Changing a minibinder against a Sphingomonas SH3 domain-containing protein

The target is an SH3 domain-containing protein from Sphingomonas, and the sequence used here may be just one domain of it.

Target sequence: MLDPLTHAVRRDIADIRLAEHVFAPHYVAPMERRIAVATVLCGDRDDGAVPIATLSKGDRFDVLDISGATAWGIAVKAGLVGYVAIAAIEGLSV

The binder is a minibinder of 86 residues, starting from this sequence: MIKLAFKEIKKIKKENGRLKIYYSVIIIDKDGDEIIIDFILYLYEDNGLKRINLDDADIDIEEYKKYKRVIRIFIKKVFKFWLKIQ

The two are predicted to dock like this:
Amino acid sequence: MLDPLTHAVRRDIADIRLAEHVFAPHYVAPMERRIAVATVLCGDRDDGAVPIATLSKGDRFDVLDISGATAWGIAVKAGLVGYVAIAAIEGLSV
Amino acid sequence: MIKLAFKEIKKIKKENGRLKIYYSVIIIDKDGDEIIIDFILYLYEDNGLKRINLDDADIDIEEYKKYKRVIRIFIKKVFKFWLKIQ
Repeated sequence: MLDPLTHAVRRDIADIRLAEHVFAPHYVAPMERRIAVATVLCGDRDDGAVPIATLSKGDRFDVLDISGATAWGIAVKAGLVGYVAIAAIEGLSV
Repeated sequence: MIKLAFKEIKKIKKENGRLKIYYSVIIIDKDGDEIIIDFILYLYEDNGLKRINLDDADIDIEEYKKYKRVIRIFIKKVFKFWLKIQ
């Protein structure tokens, strides 16, 4: 099984680029965005979230899922997968 | 080597904002036997994100387990084509 901290795979959905290697009910195409304001990348959803990296303005974040106020995706520079507040991502804040 | 030898689109429908594609495929297994598998792919958007989902309700469970990797490679190809024509 691929490491979910470095490969965009969950029980319900996975990055389409991994389809040859992982099985998921749904696949999603990454939506490239940039971080608009410095924020944290967390390893889990909002409850009990553990920060795993700090993201700077202008950093690339490939969005794979949006649920409520949180996006799941890939922090490309860091090589890490996790959750970011949509308020910090270009074009996703209300 | 297990190989997808043939594919045919039986029907295309638009359903509840989703594109529903009925496929029939022929897979050649490693023994050279031809296996016919019918399945449905859904292509859709969710919060601006483009997604694909396999409806395996009518696939024999043992056939799916055996050929799932080949089917998922095919899914990726279908998805890539759909993304290109958007």

The site on the target combines a helical stretch from I16 to H21, a loop carrying F23 and P25, a strand from H26 to V28, and a patch around I13, M31 and V63 to I66. All structures and binding outcomes described here come from computer prediction, and none has been measured.

In the starting design, the binder's fourth strand pairs with the target's, K50 and I52 making backbone hydrogen bonds to target A29 and Y27. Binder L49 lies against the patch, while the binder's helix covers the target's helical stretch. Each mutant carries changes to the binder and is compared with the current lead, initially the starting design.

The first mutant is N47S+K76R. N47 touches target I66 and hydrogen bonds to its backbone, while K76 lies along target I16, R17 and E20, bonding to the R17 backbone and forming a salt bridge with E20. The mutant is a far poorer predicted binder. R76 keeps the salt bridge and I16 but loses R17, and the shorter S47 only grazes I66. Either lost hydrogen bond could matter, even though both substitutions look conservative.

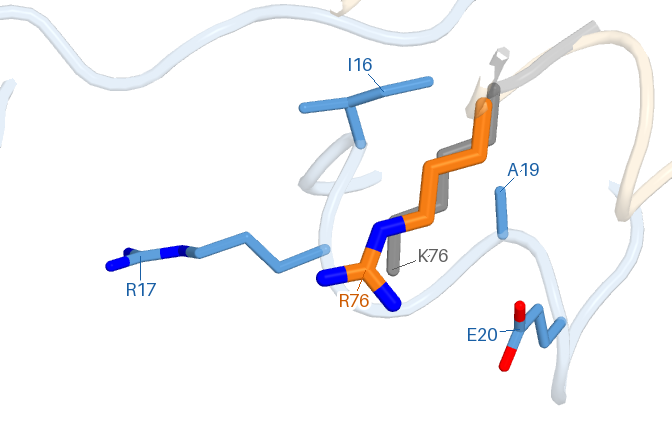
K76R beside target I16, R17, A19 and E20, with the old side chain gray, the new one orange and target residues blue. Only one of the repeated predictions is pictured each time, with dashes for its possible hydrogen bonds; the text follows the consensus of the predictions, so the two can differ.

R72G+K80Y changes two helix positions. R72 rests on target A19 and F23, and K80 has no steady partner. This is a better predicted binder and becomes the current lead. Y80 lays its ring against target I16, G72 hardly touches the target, and binder L54 gains a backbone hydrogen bond to target P25. Covering I16 may help, or removing the arginine may let the strands pair further.

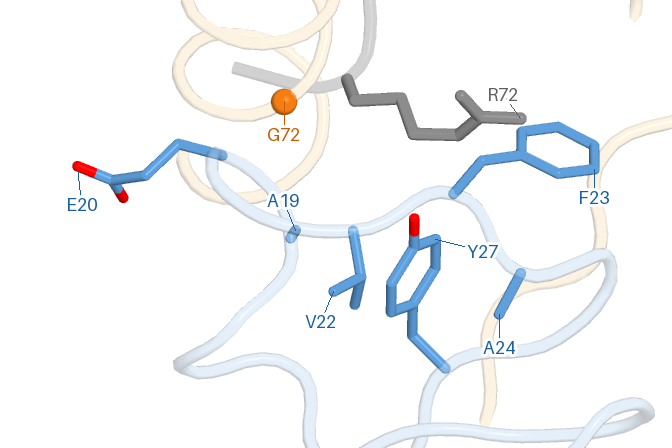
R72G near target A19, E20, F23 and Y27.

I75L alters a helix residue that only brushes target I16. Predicted binding stays about the same, so the change is not kept. L75 reaches target Y27, but this extra nonpolar contact apparently adds little.

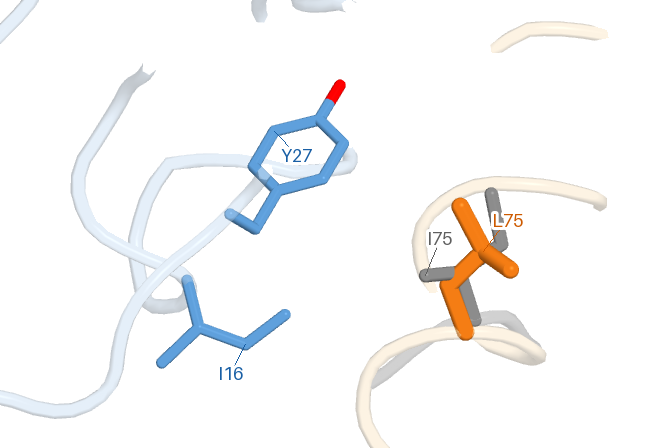
I75L with target I16 and Y27.

R51K+I52V+L54P+D56L covers the pairing strand and the following loop. R51 touches target I13 and V28 and forms a salt bridge with D65. I52 and L54 both rest on target Y27 and make backbone hydrogen bonds, while D56 has no lasting contact. The result is a better predicted binder, and all four changes enter the current lead. K51 and V52 preserve the old contacts, P54 stays on Y27, and L56 now meets target F23. Proline has no amide hydrogen, and the bond to P25 disappears. Leucine suits an aromatic neighbor better than aspartate does, a plausible but unisolated source of the gain.

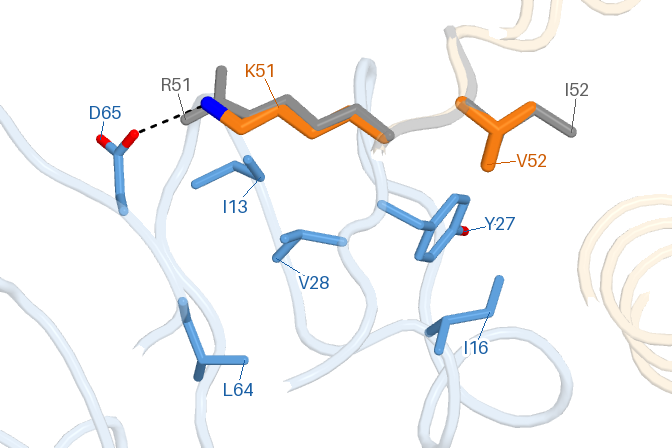
R51K and I52V with target I13, Y27, V28 and D65.

In N47S+G72P+I75W+F79E, the residues replaced are N47, bonded to target I66, the lightly touching G72 and I75, and F79, which sits on target I16, V28 and A29. Here the predicted binder is far poorer, with no reliable placement on the target. Glutamate brings charge to a nonpolar surface, proline can disrupt the helix, and tryptophan may crowd its neighbors. N47S also appears in the earlier poor mutant, but is never tested alone.

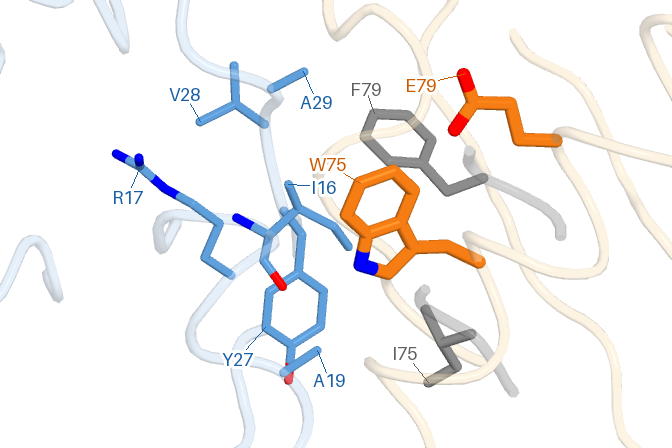
F79E and I75W laid onto the current lead's pose, near target I16, Y27, V28 and A29.

G48N+I73V replaces a loop glycine that skims target M31 and a helix residue that leans on target E20. It is a far poorer predicted binder, and its position on the target is uncertain. Glycine allows backbone angles that other residues find costly, so the loop may be strained, although the shorter valine could also contribute.

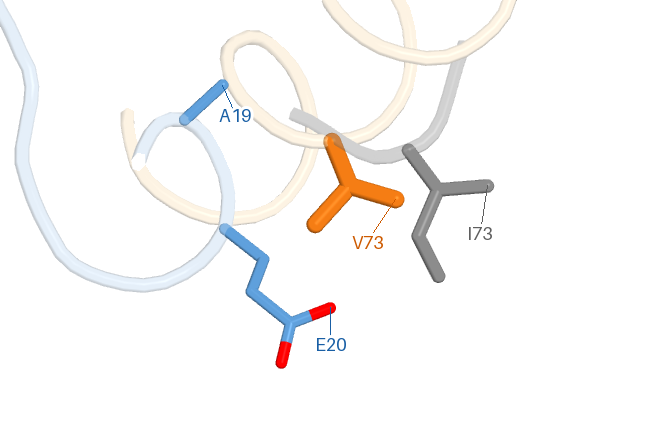
I73V near target A19 and E20.

R69W+F79L removes the salt bridge from R69 to target E20 and the ring that covers target I16, V28 and A29. The mutant is neither a better nor a poorer predicted binder, and the current lead stands. W69 scarcely reaches E20, while L79 retains the partners of F79. The R69 salt bridge seems dispensable, and leucine appears adequate at 79 in this setting.

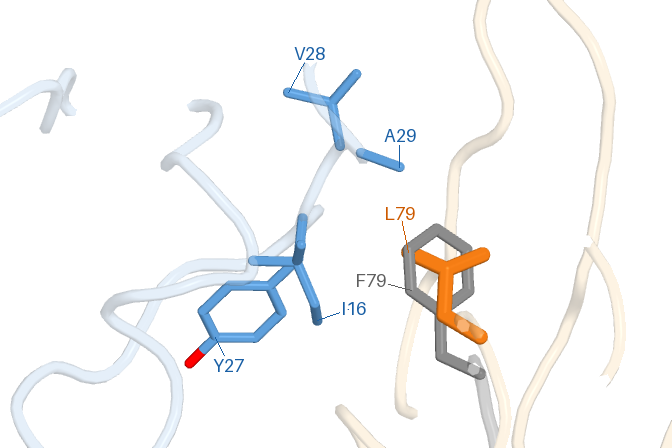
F79L against target I16, Y27, V28 and A29.

Next comes N53R+K68H+F79I+L83Y. N53 touches target H26 and hydrogen bonds to the P25 backbone, and K68 both touches target H21 and bonds to its backbone. F79 fills its nonpolar site, and L83 grazes target A29. Together the changes give a poorer predicted binder. Both hydrogen bonds vanish, H68 moves to target V22, I79 loses target V28, and Y83 finds no stable partner. Binder V52 also shifts from target Y27 to I16, suggesting a less favorable seating overall.

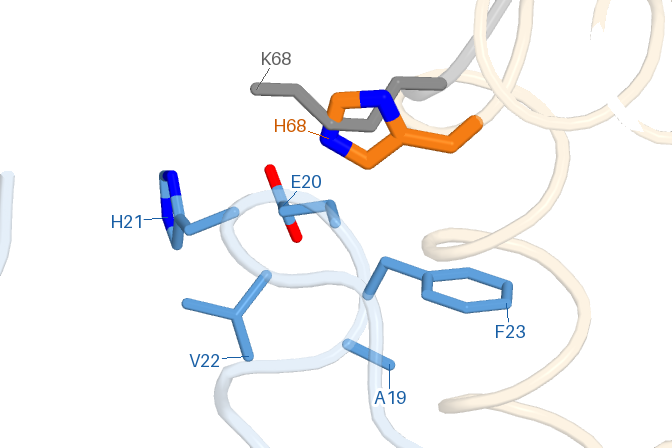
K68H near target H21, V22 and F23.

K50P changes a strand residue that holds target A29 through its backbone. The mutant is a comparable predicted binder and is not adopted. The hydrogen bond survives, presumably through the carbonyl, which proline retains. Neighboring L49 loses target V28 and L64 at no evident cost.

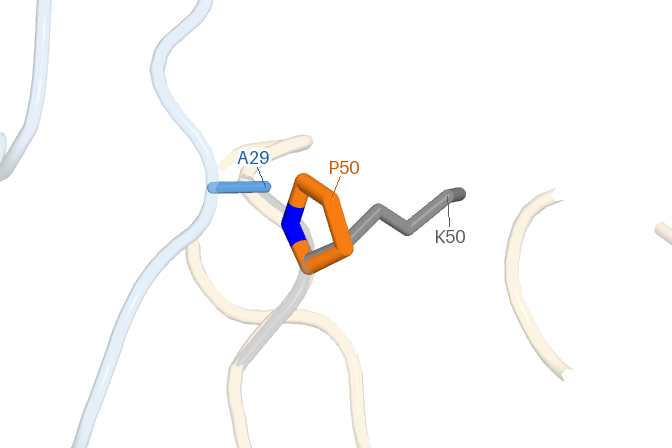
K50P beside target A29.

K50I puts a branched side chain at the same position, again replacing the lysine bonded to target A29. A poorer predicted binder results. The backbone bond remains, while farther away binder K68 loses target H21 and binder K76 loses target A19. The local contacts do not explain why isoleucine fares worse than proline.

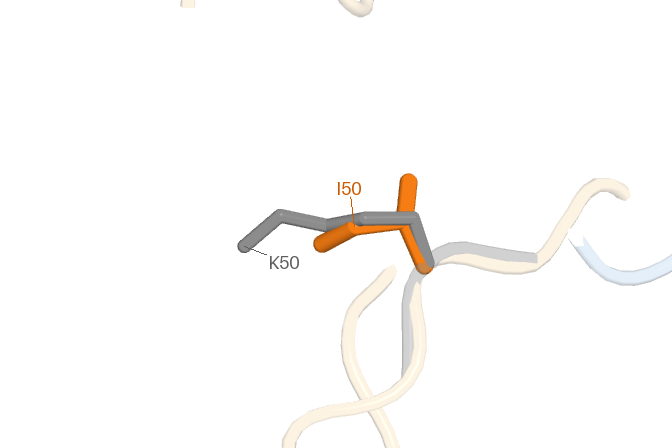
K50I, with no target residue close enough to be drawn.

D46I+K76D+F79L+L83M starts from D46, which lies near the like charge of target D65, and K76, which touches target I16 and A19 and pairs with E20. It also replaces F79, on target I16, V28 and A29, and L83, at the edge of A29. This mutant is a far poorer predicted binder. I46 and M83 make no steady contact, L79 loses V28, and D76 loses the salt bridge. Since F79L was tolerated earlier, the likeliest cause is the negative charge brought near E20, which relieving the repulsion at 46 does not offset.

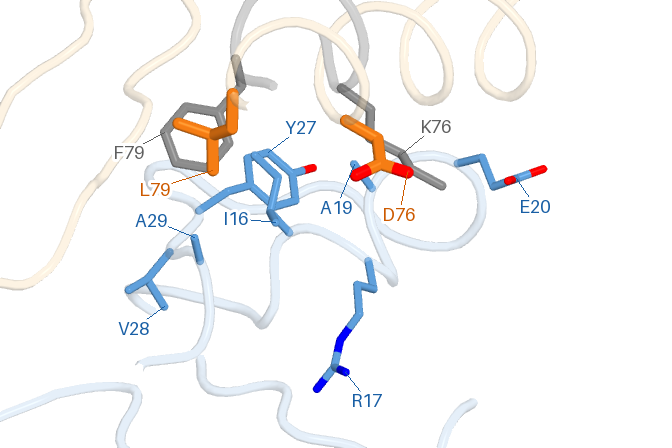
K76D and F79L with target I16, R17, A19, E20 and V28.

K68T+G72H exchanges the lysine bonded to target H21 and the glycine that lightly meets target A19 and E20. There is no real change in predicted binding, and neither substitution is carried forward. T68 leaves the interface, while H72 touches target A19 and F23 and hydrogen bonds to the A19 backbone and to Y27. Binder L56 and Y64 lose F23, so gains and losses may cancel. Position 72 evidently has room for more than glycine.

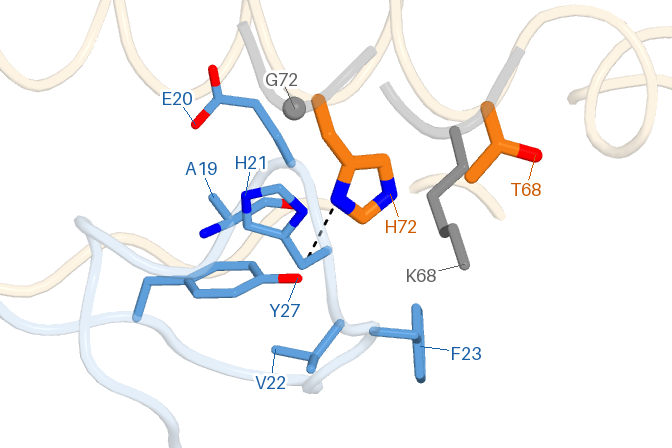
G72H and K68T near target A19, H21, F23 and Y27.

G48D changes only the loop glycine that skims target M31. The outcome is a far poorer predicted binder, for which no trustworthy complex emerges. Taken with the G48N mutant, this suggests that glycine shapes the turn presenting N47 and L49 to the target. A residue with almost no contact can still matter greatly.

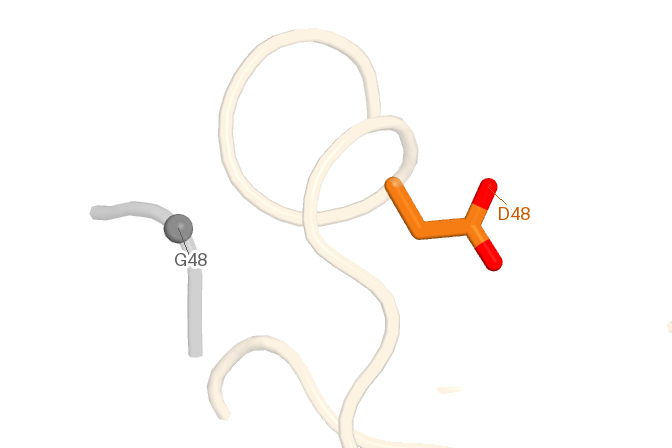
G48D laid onto the current lead's pose, with no target residue close enough to be drawn.

K51R+N53G restores arginine where K51 meets target I13, V28 and D65, and removes the side chain that engages target P25 and H26. The pair makes a poorer predicted binder. R51 keeps the lysine's contacts, whereas G53 loses the hydrogen bond and only brushes P25 and H26. Losing asparagine is the more likely cause, consistent with the N53R mutant, though neither isolates it.

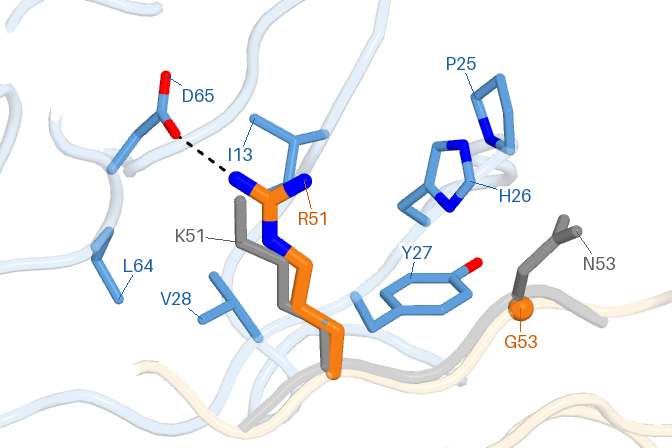
K51R and N53G with target I13, P25, H26, V28 and D65.

Y44W+K50E+Y64W+R69Q spans much of the interface. Y44 touches and hydrogen bonds to target H26, K50 pairs with target A29, Y64 rests on target F23, and R69 bridges to target E20. The predicted binder is far poorer and has no dependable docked position. The tryptophans may fit badly, and the two charge changes may weaken attraction to the target's acidic residues.

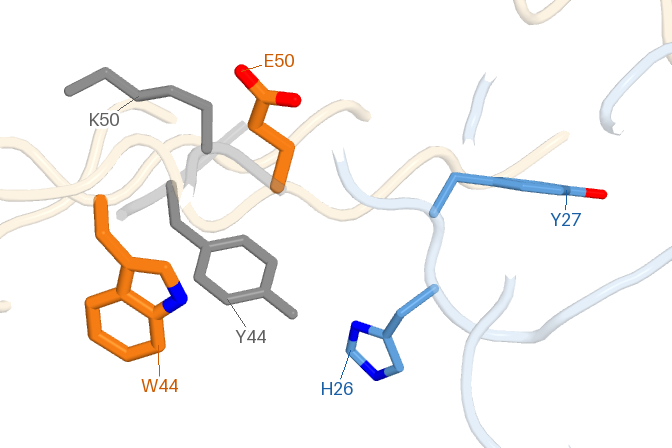
Y44W and K50E laid onto the current lead's pose, with target H26 and Y27.

K50E+L56V combines the charge reversal at the residue paired with target A29 and a shortening of the leucine on target F23. It too is a far poorer predicted binder, without a credible placement. K50E is common to both mutants, which casts suspicion on glutamate here. Loss of positive charge alone is an unlikely explanation, since proline was tolerated, and V56 may share the blame.

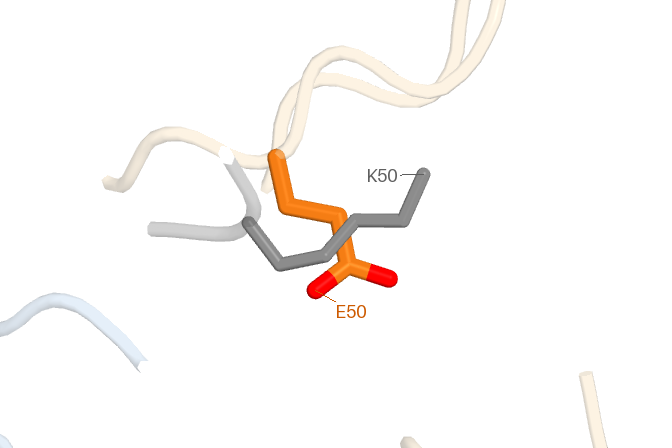
K50E laid onto the current lead's pose, with no target residue close enough to be drawn.

In Y44F+L56E+Y64W+K68L, Y44 and K68 are the hydrogen-bonding partners of target H26 and H21, and L56 and Y64 both cover target F23. These changes yield a far poorer predicted binder whose arrangement on the target is unresolved. Phenylalanine lacks the hydroxyl that probably binds H26, and glutamate is ill suited to covering F23, but the individual effects cannot be separated.

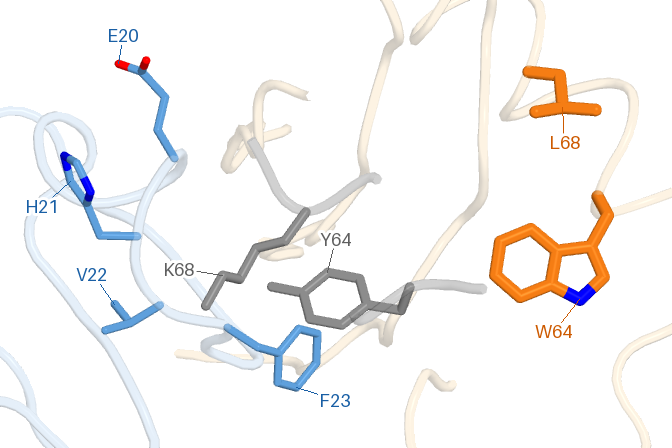
K68L and Y64W laid onto the current lead's pose, near target E20, H21, V22 and F23.

K7A alters a residue in the binder's first strand that has no steady contact with the target. The mutant is a better predicted binder and becomes the current lead. A7 does not engage the target either, and binder K68 no longer rests on target H21. The contacts do not explain the gain, which may arise within the binder's own fold.

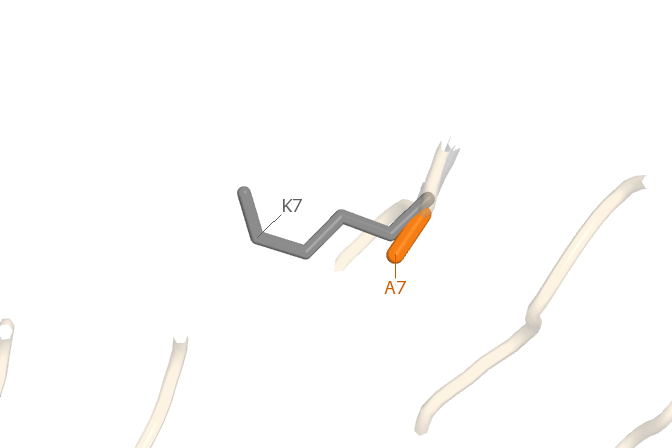
K7A, with no target residue close enough to be drawn.

The best design overall is therefore K7A+R51K+I52V+L54P+D56L+R72G+K80Y. It is a far better predicted binder than the starting design, and its interface is modelled with confidence.

Final sequence: MIKLAFAEIKKIKKENGRLKIYYSVIIIDKDGDEIIIDFILYLYEDNGLKKVNPDLADIDIEEYKKYKRVIGIFIKKVFYFWLKIQ

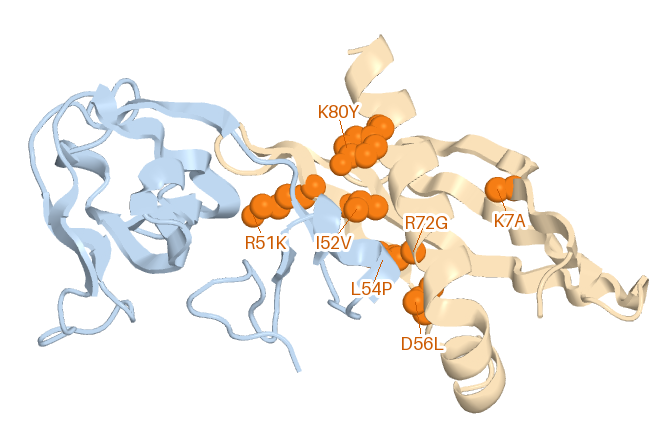
The final complex, with the target pale blue, the binder pale orange and side chains that differ from the start as orange spheres.

For this target, the predictions favor a binder strand paired with target Y27 and A29 through positions 52 and 50. Around it they favor leucine at 49 on the patch spanning target V28, M31 and V63 to I66, and a positive residue at 51 facing target D65. Binder N47, N53 and Y44 supply hydrogen bonds to target I66, P25 and H26, and glycine at 48 appears necessary for the turn.

The favored designs also cover the target's nonpolar side chains, with binder L56 and Y64 on F23, P54 on Y27, F79 on I16, V28 and A29, and Y80 on I16. Lysine at 76 complements target E20, while positions 69, 72 and 75 allow some variation. The predictions argue most directly against aspartate at 48 and isoleucine at 50. Less certainly, because the changes came in groups, they disfavor acidic residues at 50, 56, 76 and 79, and the loss of the hydrogen-bonding side chains at 44, 47 and 53.